Side-chain replacements in a minibinder against a MarR family regulator

The target was a bacterial MarR family transcriptional regulator.

Target sequence: MTKKRRLIYQINVARHAMMKYLDAGSRETLGVSATQLTALMALRENGGLLMSELAEVLMLDKSAVTGLAKRMIANELIVRVPSENDARASLLKVTAKGNEKIELGLKLLKGVNKQISEGFTEDELVIVSRFLEHLRSTFSND

Starting binder sequence: SSSREELAQEVTFFTLLAFAGDEDGAEGLRRIAQRRVRDERLLRELRRSHREARRASRSGDEELRRRALGRAAFVYARLISRAVRR

Computed backbone of the complex, before any changes:
Amino acid sequence: MTKKRRLIYQINVARHAMMKYLDAGSRETLGVSATQLTALMALRENGGLLMSELAEVLMLDKSAVTGLAKRMIANELIVRVPSENDARASLLKVTAKGNEKIELGLKLLKGVNKQISEGFTEDELVIVSRFLEHLRSTFSND
Amino acid sequence: SSSREELAQEVTFFTLLAFAGDEDGAEGLRRIAQRRVRDERLLRELRRSHREARRASRSGDEELRRRALGRAAFVYARLISRAVRR
């Protein structure tokens, strides 16, 4: 008896195809990386952040977050605003250009989830979801 | 190391989803934080943020829900970051 489904292969190919689609969309539509988009969203949600706070959210060390911020400033996505009462403190804040990237990114992300589900019934998606949760729980130690 | 880099990529991905209003993104971060955070003060902060997000989700207001998920994700990601630095 032969089961023709190669599930490990199929999972890997599907993941790769989805990641390629998201990367192409991000590059062509947004011109920013996923990390940069996350930074922009975190900054907007909080009305600006200290460099140290941004480093924490992105789980980057100091040199990595500094380099990221420098590139984002150079691309006019964010600005550095000094504290009026503390010269040692500055905030990173989203620009109008950065906000436009956030809005486009939100549209891209919202559309992908609908595309994944398109063409399947709710009953079919329940089974798929159960299968994926089984994989996660079976191969996750935590 | 490679393990920390993989965690950071996972956290960034879930954080992005949560800011976009994806409840599964926020739940992914919460699960990671619960496994990694050992400090009881930080665990209380995590539980508080979870309750606030659940309350907002029950409201039926989509913008309130999205904002609450983003705030929770911000808290969860920072708690994970602090936990792995210790």

All structures and binding outcomes described here were computed, not measured.

Trial 1. The starting design, as the first incumbent, received Arg67→Lys and Phe74→Asn in helix 4. Arg67 had grazed target Glu45, and Phe74 had packed against target Asn46, Leu49 and Val57. Predicted binding showed a large loss relative to the incumbent, and both replacements were discarded. Lys67 still grazed Glu45, whereas Asn74 traded the ring's packing for a hydrogen bond to Asn46. Uncovering the nonpolar Leu49 and Val57 was the likelier cause, although the replacements were not separated.

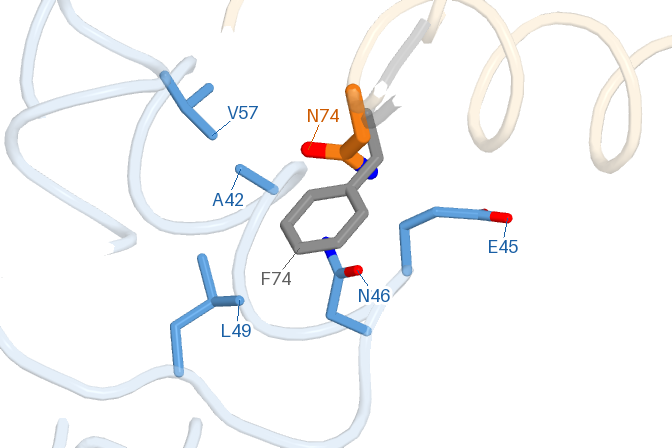
Phe74→Asn near target Asn46, Leu49 and Val57, with the old side chain gray, the new one orange and target residues blue. Here and below, any dashes link polar atoms that lie close in one sampled model; the discussion ignores those that don't recur across predictions.

Trial 2. Arg78→Lys altered a helix 4 residue that lay against target Glu53, Glu56 and Val57 and formed a salt bridge with Glu56. The computed outcome, with the incumbent as the point of comparison, was a loss. Lys78 kept only the packing on Glu56. Positive charge alone apparently could not substitute for arginine's longer reach and broad guanidinium group.

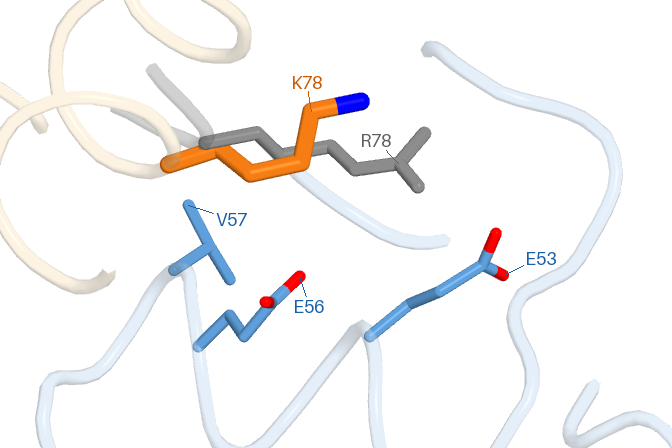
Arg78→Lys beside target Glu53, Glu56 and Val57.

Trial 3. Arg35→Gly removed a helix 2 side chain that brushed target Asp142. With this replacement, the complex was predicted to be less stable. Gly35 had no persistent target contact, although binder Leu16 gained packing on target Thr38, and binder Arg67 on target Glu45. The contacts did not readily explain the loss; the flexibility of glycine may have weakened the helix.

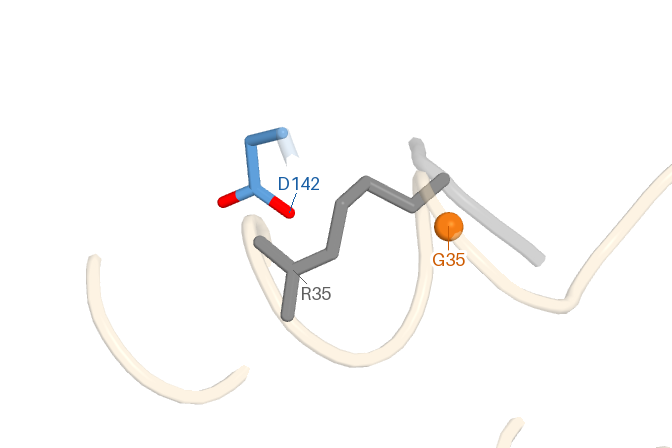
Arg35→Gly near target Asp142.

Trial 4. Val11→Phe enlarged a helix 1 residue that rested on target Met59. The variant's modelled grip on the target was looser than before. Phe11 reached Val57 and Leu58 as well as Met59, but binder Thr12 lost its packing on target Thr38, and binder Ile80 came away from Met59. The ring probably won its contacts by crowding out those of its neighbors.

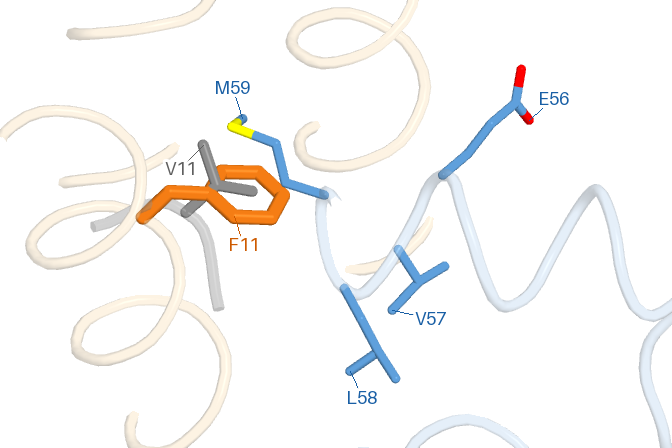
Val11→Phe beside target Val57, Leu58 and Met59.

Trial 5. Leu7→Asp changed another helix 1 residue that packed on target Met59. The predicted result was a loss of binding, and the starting design remained the incumbent. Asp7 made only glancing contact with Met59. A short, charged side chain that favors water was presumably a poor cover for nonpolar methionine.

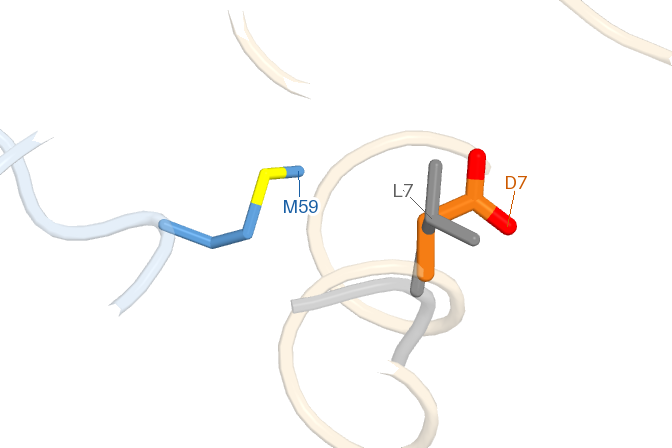
Leu7→Asp beside target Met59.

Trial 6. Thr15→Leu and Phe19→Tyr were combined in helix 1. Thr15 had contacted target Thr38, and Phe19 had lain across target Met41, Ala42 and Glu45. Computed binding showed a gain, and this variant became the incumbent. Leu15 kept Thr38 and added target Val57, while Tyr19 preserved the ring's contacts. Binder Arg78 lost its packing on target Glu53 and its salt bridge with Glu56. Leucine may have filled nonpolar space better, and the tyrosine hydroxyl may have suited the polar edge at Glu45, but neither could be credited alone.

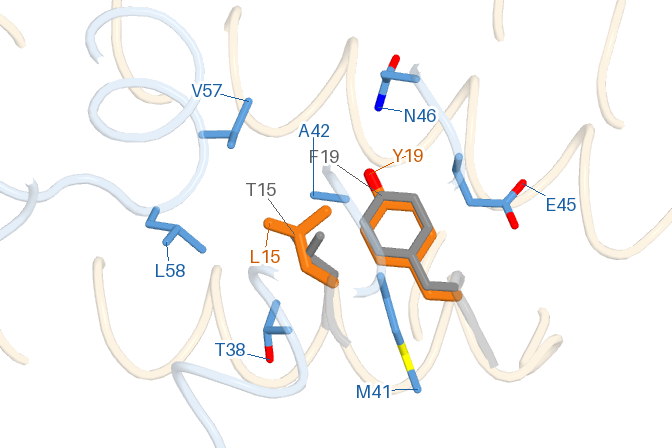
Thr15→Leu and Phe19→Tyr with target Thr38, Met41, Ala42, Glu45 and Val57.

Trial 7. Gly25→Ala added a methyl group at a helix 2 position with no persistent target contact. Against the incumbent, the predicted outcome was a gain, and Ala25 was carried forward alongside Leu15 and Tyr19. Ala25 did not engage the target either, but binder Leu16 gained packing on target Thr38, and binder Arg67 on target Glu45. The same contacts had accompanied a loss in trial 3, so they were an insufficient explanation. Alanine favors helices more than glycine does and may have steadied the fold.

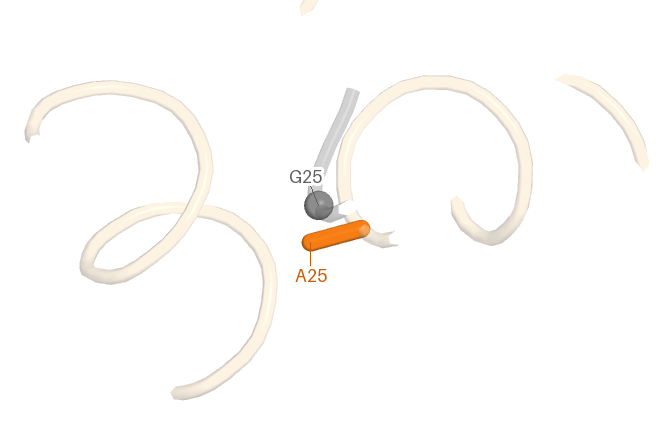
Gly25→Ala, with no target residue close enough to be drawn.

Trial 8. Leu17→Pro in helix 1 was paired with Arg85→Lys in helix 4. Leu17 had grazed target Leu109, and Arg85 had lightly touched target Ala55, Glu56 and Leu60. The complex was predicted to be much less stable. Neither new residue held a target contact. Binder Phe13 left target Leu22 and binder Arg67 left Glu45, although binder Ala20 settled against target Leu109. Proline, which cannot donate a backbone hydrogen bond, may have distorted helix 1, but its effect was not isolated.

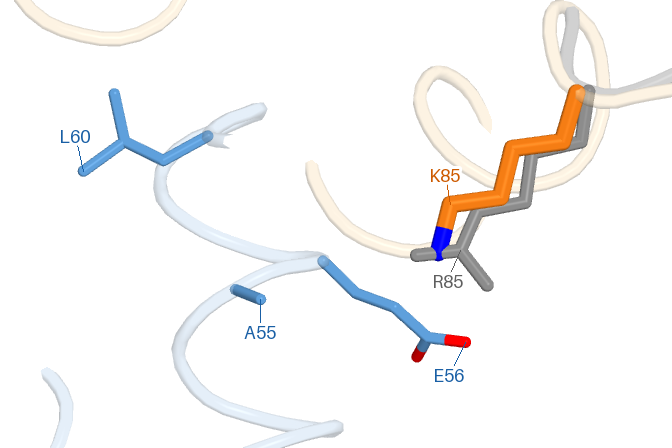
Arg85→Lys near target Ala55, Glu56 and Leu60.

Trial 9. Arg35→Tyr was made together with Ser81→Val. In the incumbent, Arg35 packed on target Asp142, while Ser81, in helix 4, lay against target Glu56 and hydrogen-bonded to its backbone. The variant's computed grip was far looser than before. Tyr35 still met Asp142, and Val81 packed on Glu56 and Met59 without the hydrogen bond. Loss of the serine hydroxyl, valine's branched shape or removal of positive charge beside Asp142 could each have contributed.

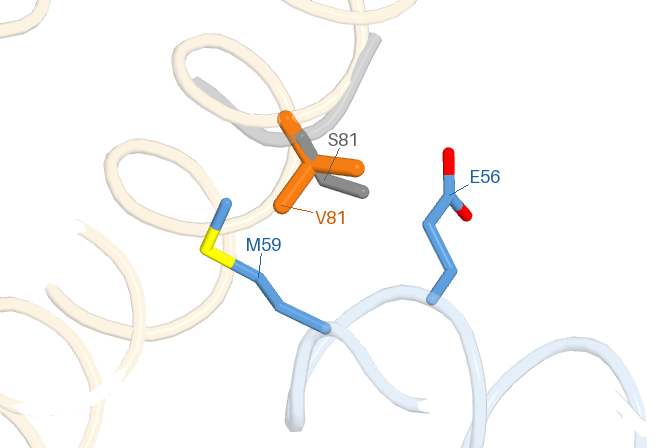
Ser81→Val beside target Glu56 and Met59.

Trial 10. Leu7→Met was combined with Arg31→Gln. Leu7 had rested on target Met59, and Arg31, in helix 2, had lain against the like-charged target Arg136. The predicted result was essentially no change in binding, and the incumbent was kept. Met7 maintained the packing on Met59, consistent with a preference for a nonpolar side chain there. Gln31 disengaged from the target, so relief of repulsion may have been offset by lost packing.

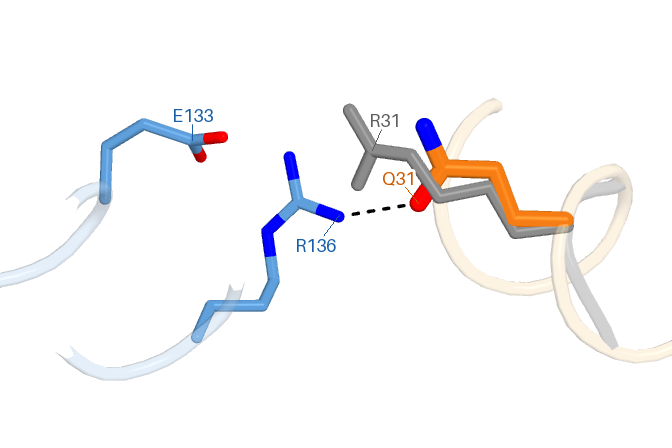
Arg31→Gln near target Glu133 and Arg136.

Trial 11. Ile80→Met and Ser81→Asn changed adjacent helix 4 residues, the first packed on target Met59 and the second hydrogen-bonded to the backbone of target Glu56. Modelled binding showed a loss relative to the incumbent. Met80 only skimmed Met59, while Asn81 kept the hydrogen bond and also reached Met59. Elsewhere, binder Phe13 and Arg31 parted from target Leu22 and Arg136, respectively. The hydrogen bond was thus not enough; poorer packing at position 80 or added bulk at 81 may have shifted the binder.

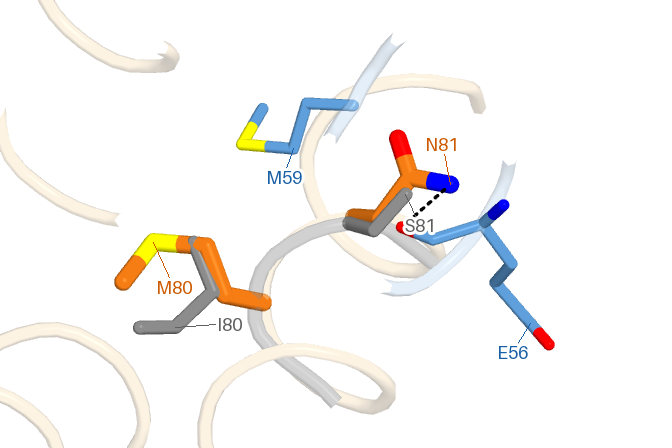
Ile80→Met and Ser81→Asn beside target Glu56 and Met59.

Trial 12. Ala73→Gly and Phe74→Tyr were introduced in helix 4. Ala73 had no lasting target contact, whereas Phe74 covered target Asn46, Leu49 and Val57. Compared with the incumbent, the computed outcome was about even, and neither replacement was adopted. Gly73 stayed clear of the target, Tyr74 retained the ring's contacts, and binder Arg71 gained packing on target Glu45. Together with trial 1, this suggested that the patch favored an aromatic ring and could accommodate an added hydroxyl.

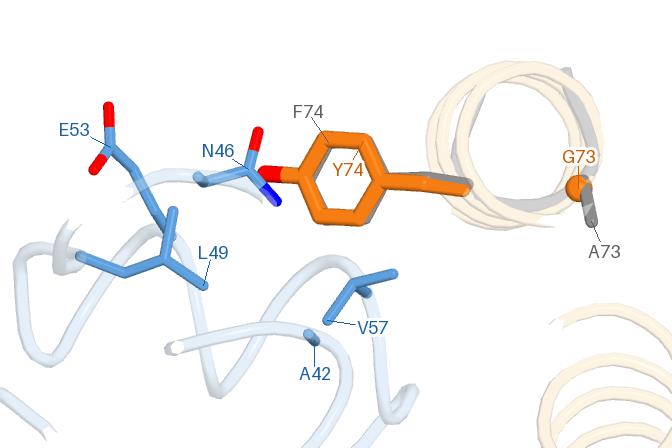
Ala73→Gly and Phe74→Tyr near target Asn46, Leu49 and Val57.

Trial 13. Arg36→Asn in helix 2 accompanied Arg67→Asn in helix 4. Arg36 had no regular target partner, but Arg67 packed on target Glu45 and formed a salt bridge with it. The complex was predicted to be about as stable as before, and the incumbent stood. Asn36 remained off the interface, and Asn67 only brushed Glu45. The salt bridge seemed to contribute little, perhaps because water competed for both charges.

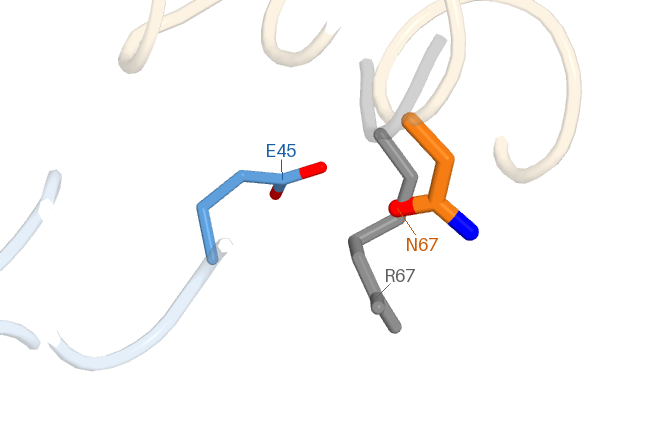
Arg67→Asn near target Glu45.

Trial 14. Arg67→His, made alone, again altered the salt-bridge partner of target Glu45. The variant's modelled grip was neither appreciably tighter nor looser, and Arg67 was retained. His67 packed on Glu45 and formed a hydrogen bond with it. This position apparently tolerated varied polar side chains, which further implicated Phe74→Asn in trial 1.

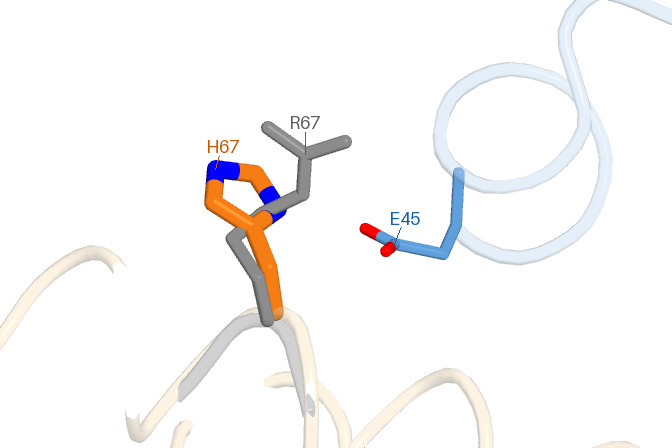
Arg67→His beside target Glu45.

Trial 15. Leu15→Val and Ser81→Ala each trimmed an interface side chain. Leu15 packed on target Thr38 in the incumbent, and Ser81 was hydrogen-bonded to the backbone of target Glu56. The expected result was a loss of binding. Val15 contacted Thr38 and Val57, and Ala81 lay against Glu56 without the hydrogen bond, while binder Arg78 regained its Glu56 salt bridge and Val57 packing. These additions apparently did not offset the missing hydroxyl, valine's weaker helix preference, or both.

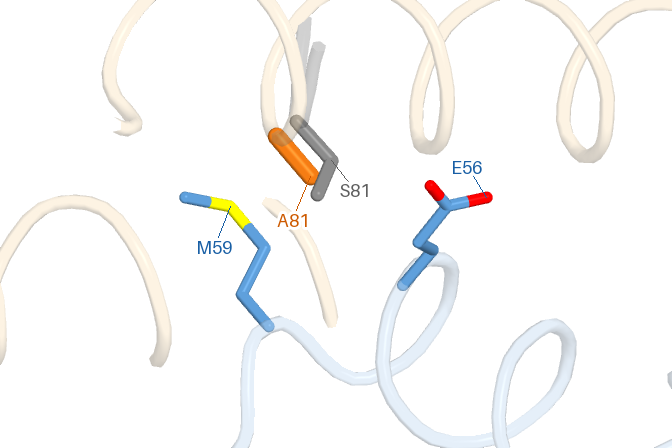
Ser81→Ala near target Glu56 and Met59.

Trial 16. Phe13→Trp and Leu15→Arg were combined in helix 1, where Phe13 had packed on target Met19 and Leu22, and Leu15 on target Thr38. Predicted binding showed a large loss against the incumbent. Trp13 extended its contacts to target Ala34, and Arg15 kept Thr38 while hydrogen-bonding to the backbone of target Val57. Binder Leu16 left target Leu109 as binder Ala20 met it, and binder Arg67 lost its packing on Glu45. The added bulk may have displaced helix 1, and partly burying a charge could have compounded the cost.

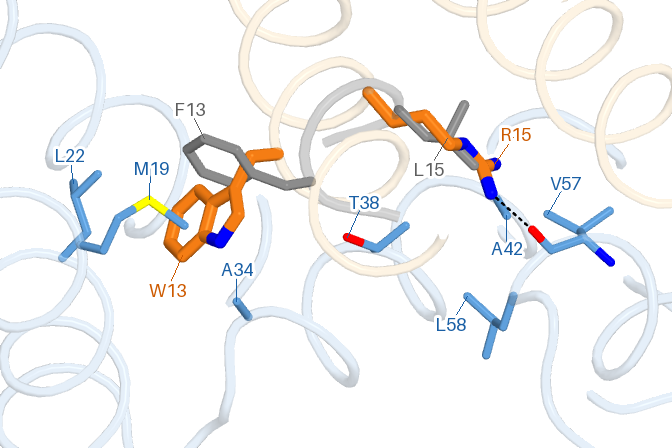
Phe13→Trp and Leu15→Arg among target Met19, Leu22, Ala34, Thr38 and Val57.

Trial 17. Tyr19→Trp enlarged the helix 1 ring that spanned target Met41, Ala42 and Glu45. Relative to the incumbent, the computed outcome was a large loss. Trp19 kept Met41 and Ala42 but exchanged Glu45 for Thr38. Binder Leu16 lost its packing on Met41, and binder Arg67 on Glu45, although binder Arg78 recovered its salt bridge with target Glu56. The indole was probably too large for a site that accepted phenylalanine and tyrosine.

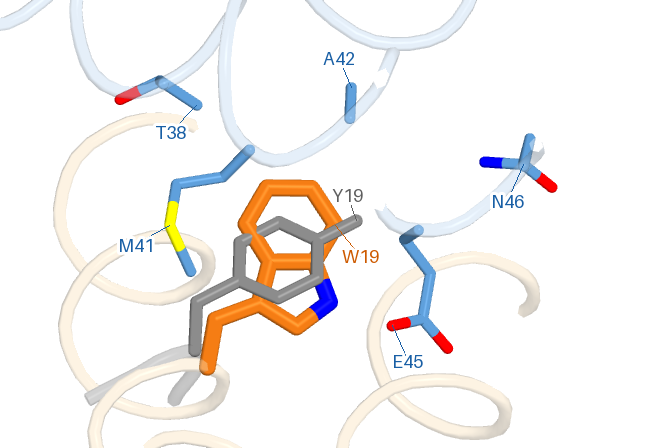
Tyr19→Trp against target Thr38, Met41, Ala42 and Glu45.

Trial 18. Arg31→Ala truncated the helix 2 side chain that lay against target Arg136. The complex was predicted to be about as stable as before, and the replacement was not carried forward. Ala31, like Gln31 earlier, made no persistent target contact. Neither the packing nor the closeness of like charges seemed to matter much on balance.

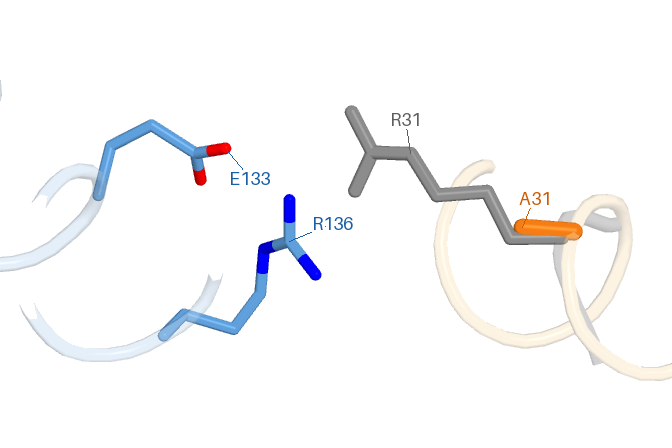
Arg31→Ala near target Glu133 and Arg136.

Trial 19. Thr12→Tyr and Leu17→Lys were made in helix 1. Thr12 had packed on target Thr38 and hydrogen-bonded to the backbone of target Leu58, while Leu17 had grazed target Leu109. The variant's predicted grip was far looser than the incumbent's. Tyr12 only skimmed Thr35, Thr38 and Leu58, and Lys17 had no lasting target contact. Binder Arg78 and Arg82 also lost their packing on target Glu56. Tyrosine was probably too long to reproduce threonine's close fit, although a cost from losing Leu17 could not be excluded.

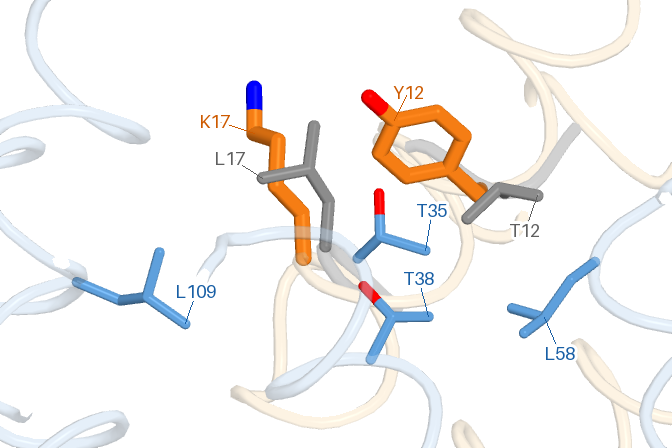
Thr12→Tyr and Leu17→Lys near target Thr35, Thr38, Leu58 and Leu109.

The best design overall was that of trial 7, carrying Thr15→Leu, Phe19→Tyr and Gly25→Ala. It was predicted to bind far better than the starting design, with a confidently modelled interface.

Final binder sequence: SSSREELAQEVTFFLLLAYAGDEDAAEGLRRIAQRRVRDERLLRELRRSHREARRASRSGDEELRRRALGRAAFVYARLISRAVRR

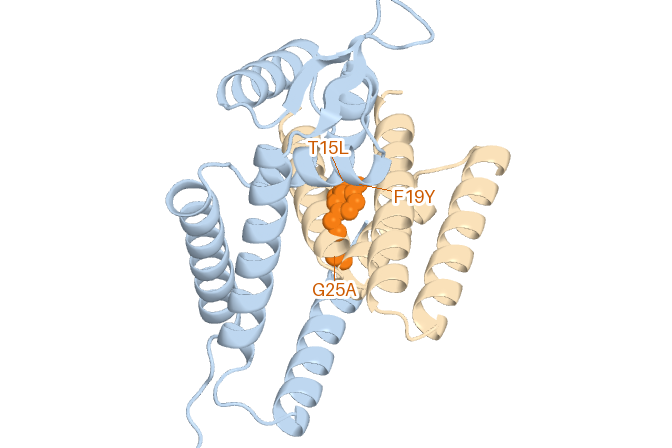
The final complex, with the target pale blue, the binder pale orange and side chains that differ from the start shown as orange spheres.

The predictions favored closely fitted, largely nonpolar packing from binder helices 1 and 4. Binder Leu7, Ala8, Val11 and Ile80 surrounded target Met59; Leu15 met Thr38; Leu16 covered Leu37, Thr38, Met41 and Leu109; and Phe13 rested on Met19 and Leu22. Single aromatic rings suited binder position 19, over target Met41 and Ala42, and position 74, over target Leu49 and Val57.

Small hydroxyl-bearing residues appeared best at binder positions 12 and 81, which bonded to the backbone of target Leu58 and Glu56, although these were varied only in paired replacements. Binder Arg78 and Arg82 flanked target Glu56, and arginine was preferred to lysine at 78. Binder positions 31 and 67 were permissive. In helix 2, the predictions favored alanine over glycine at 25 and arginine over glycine at 35.

The predictions disfavored oversized rings at binder positions 11 and 19 and aspartate at 7. Less certainly, they argued against tyrosine at 12, tryptophan at 13, arginine at 15, proline or lysine at 17 and asparagine at 74. New contacts were generally not favored when they displaced existing packing.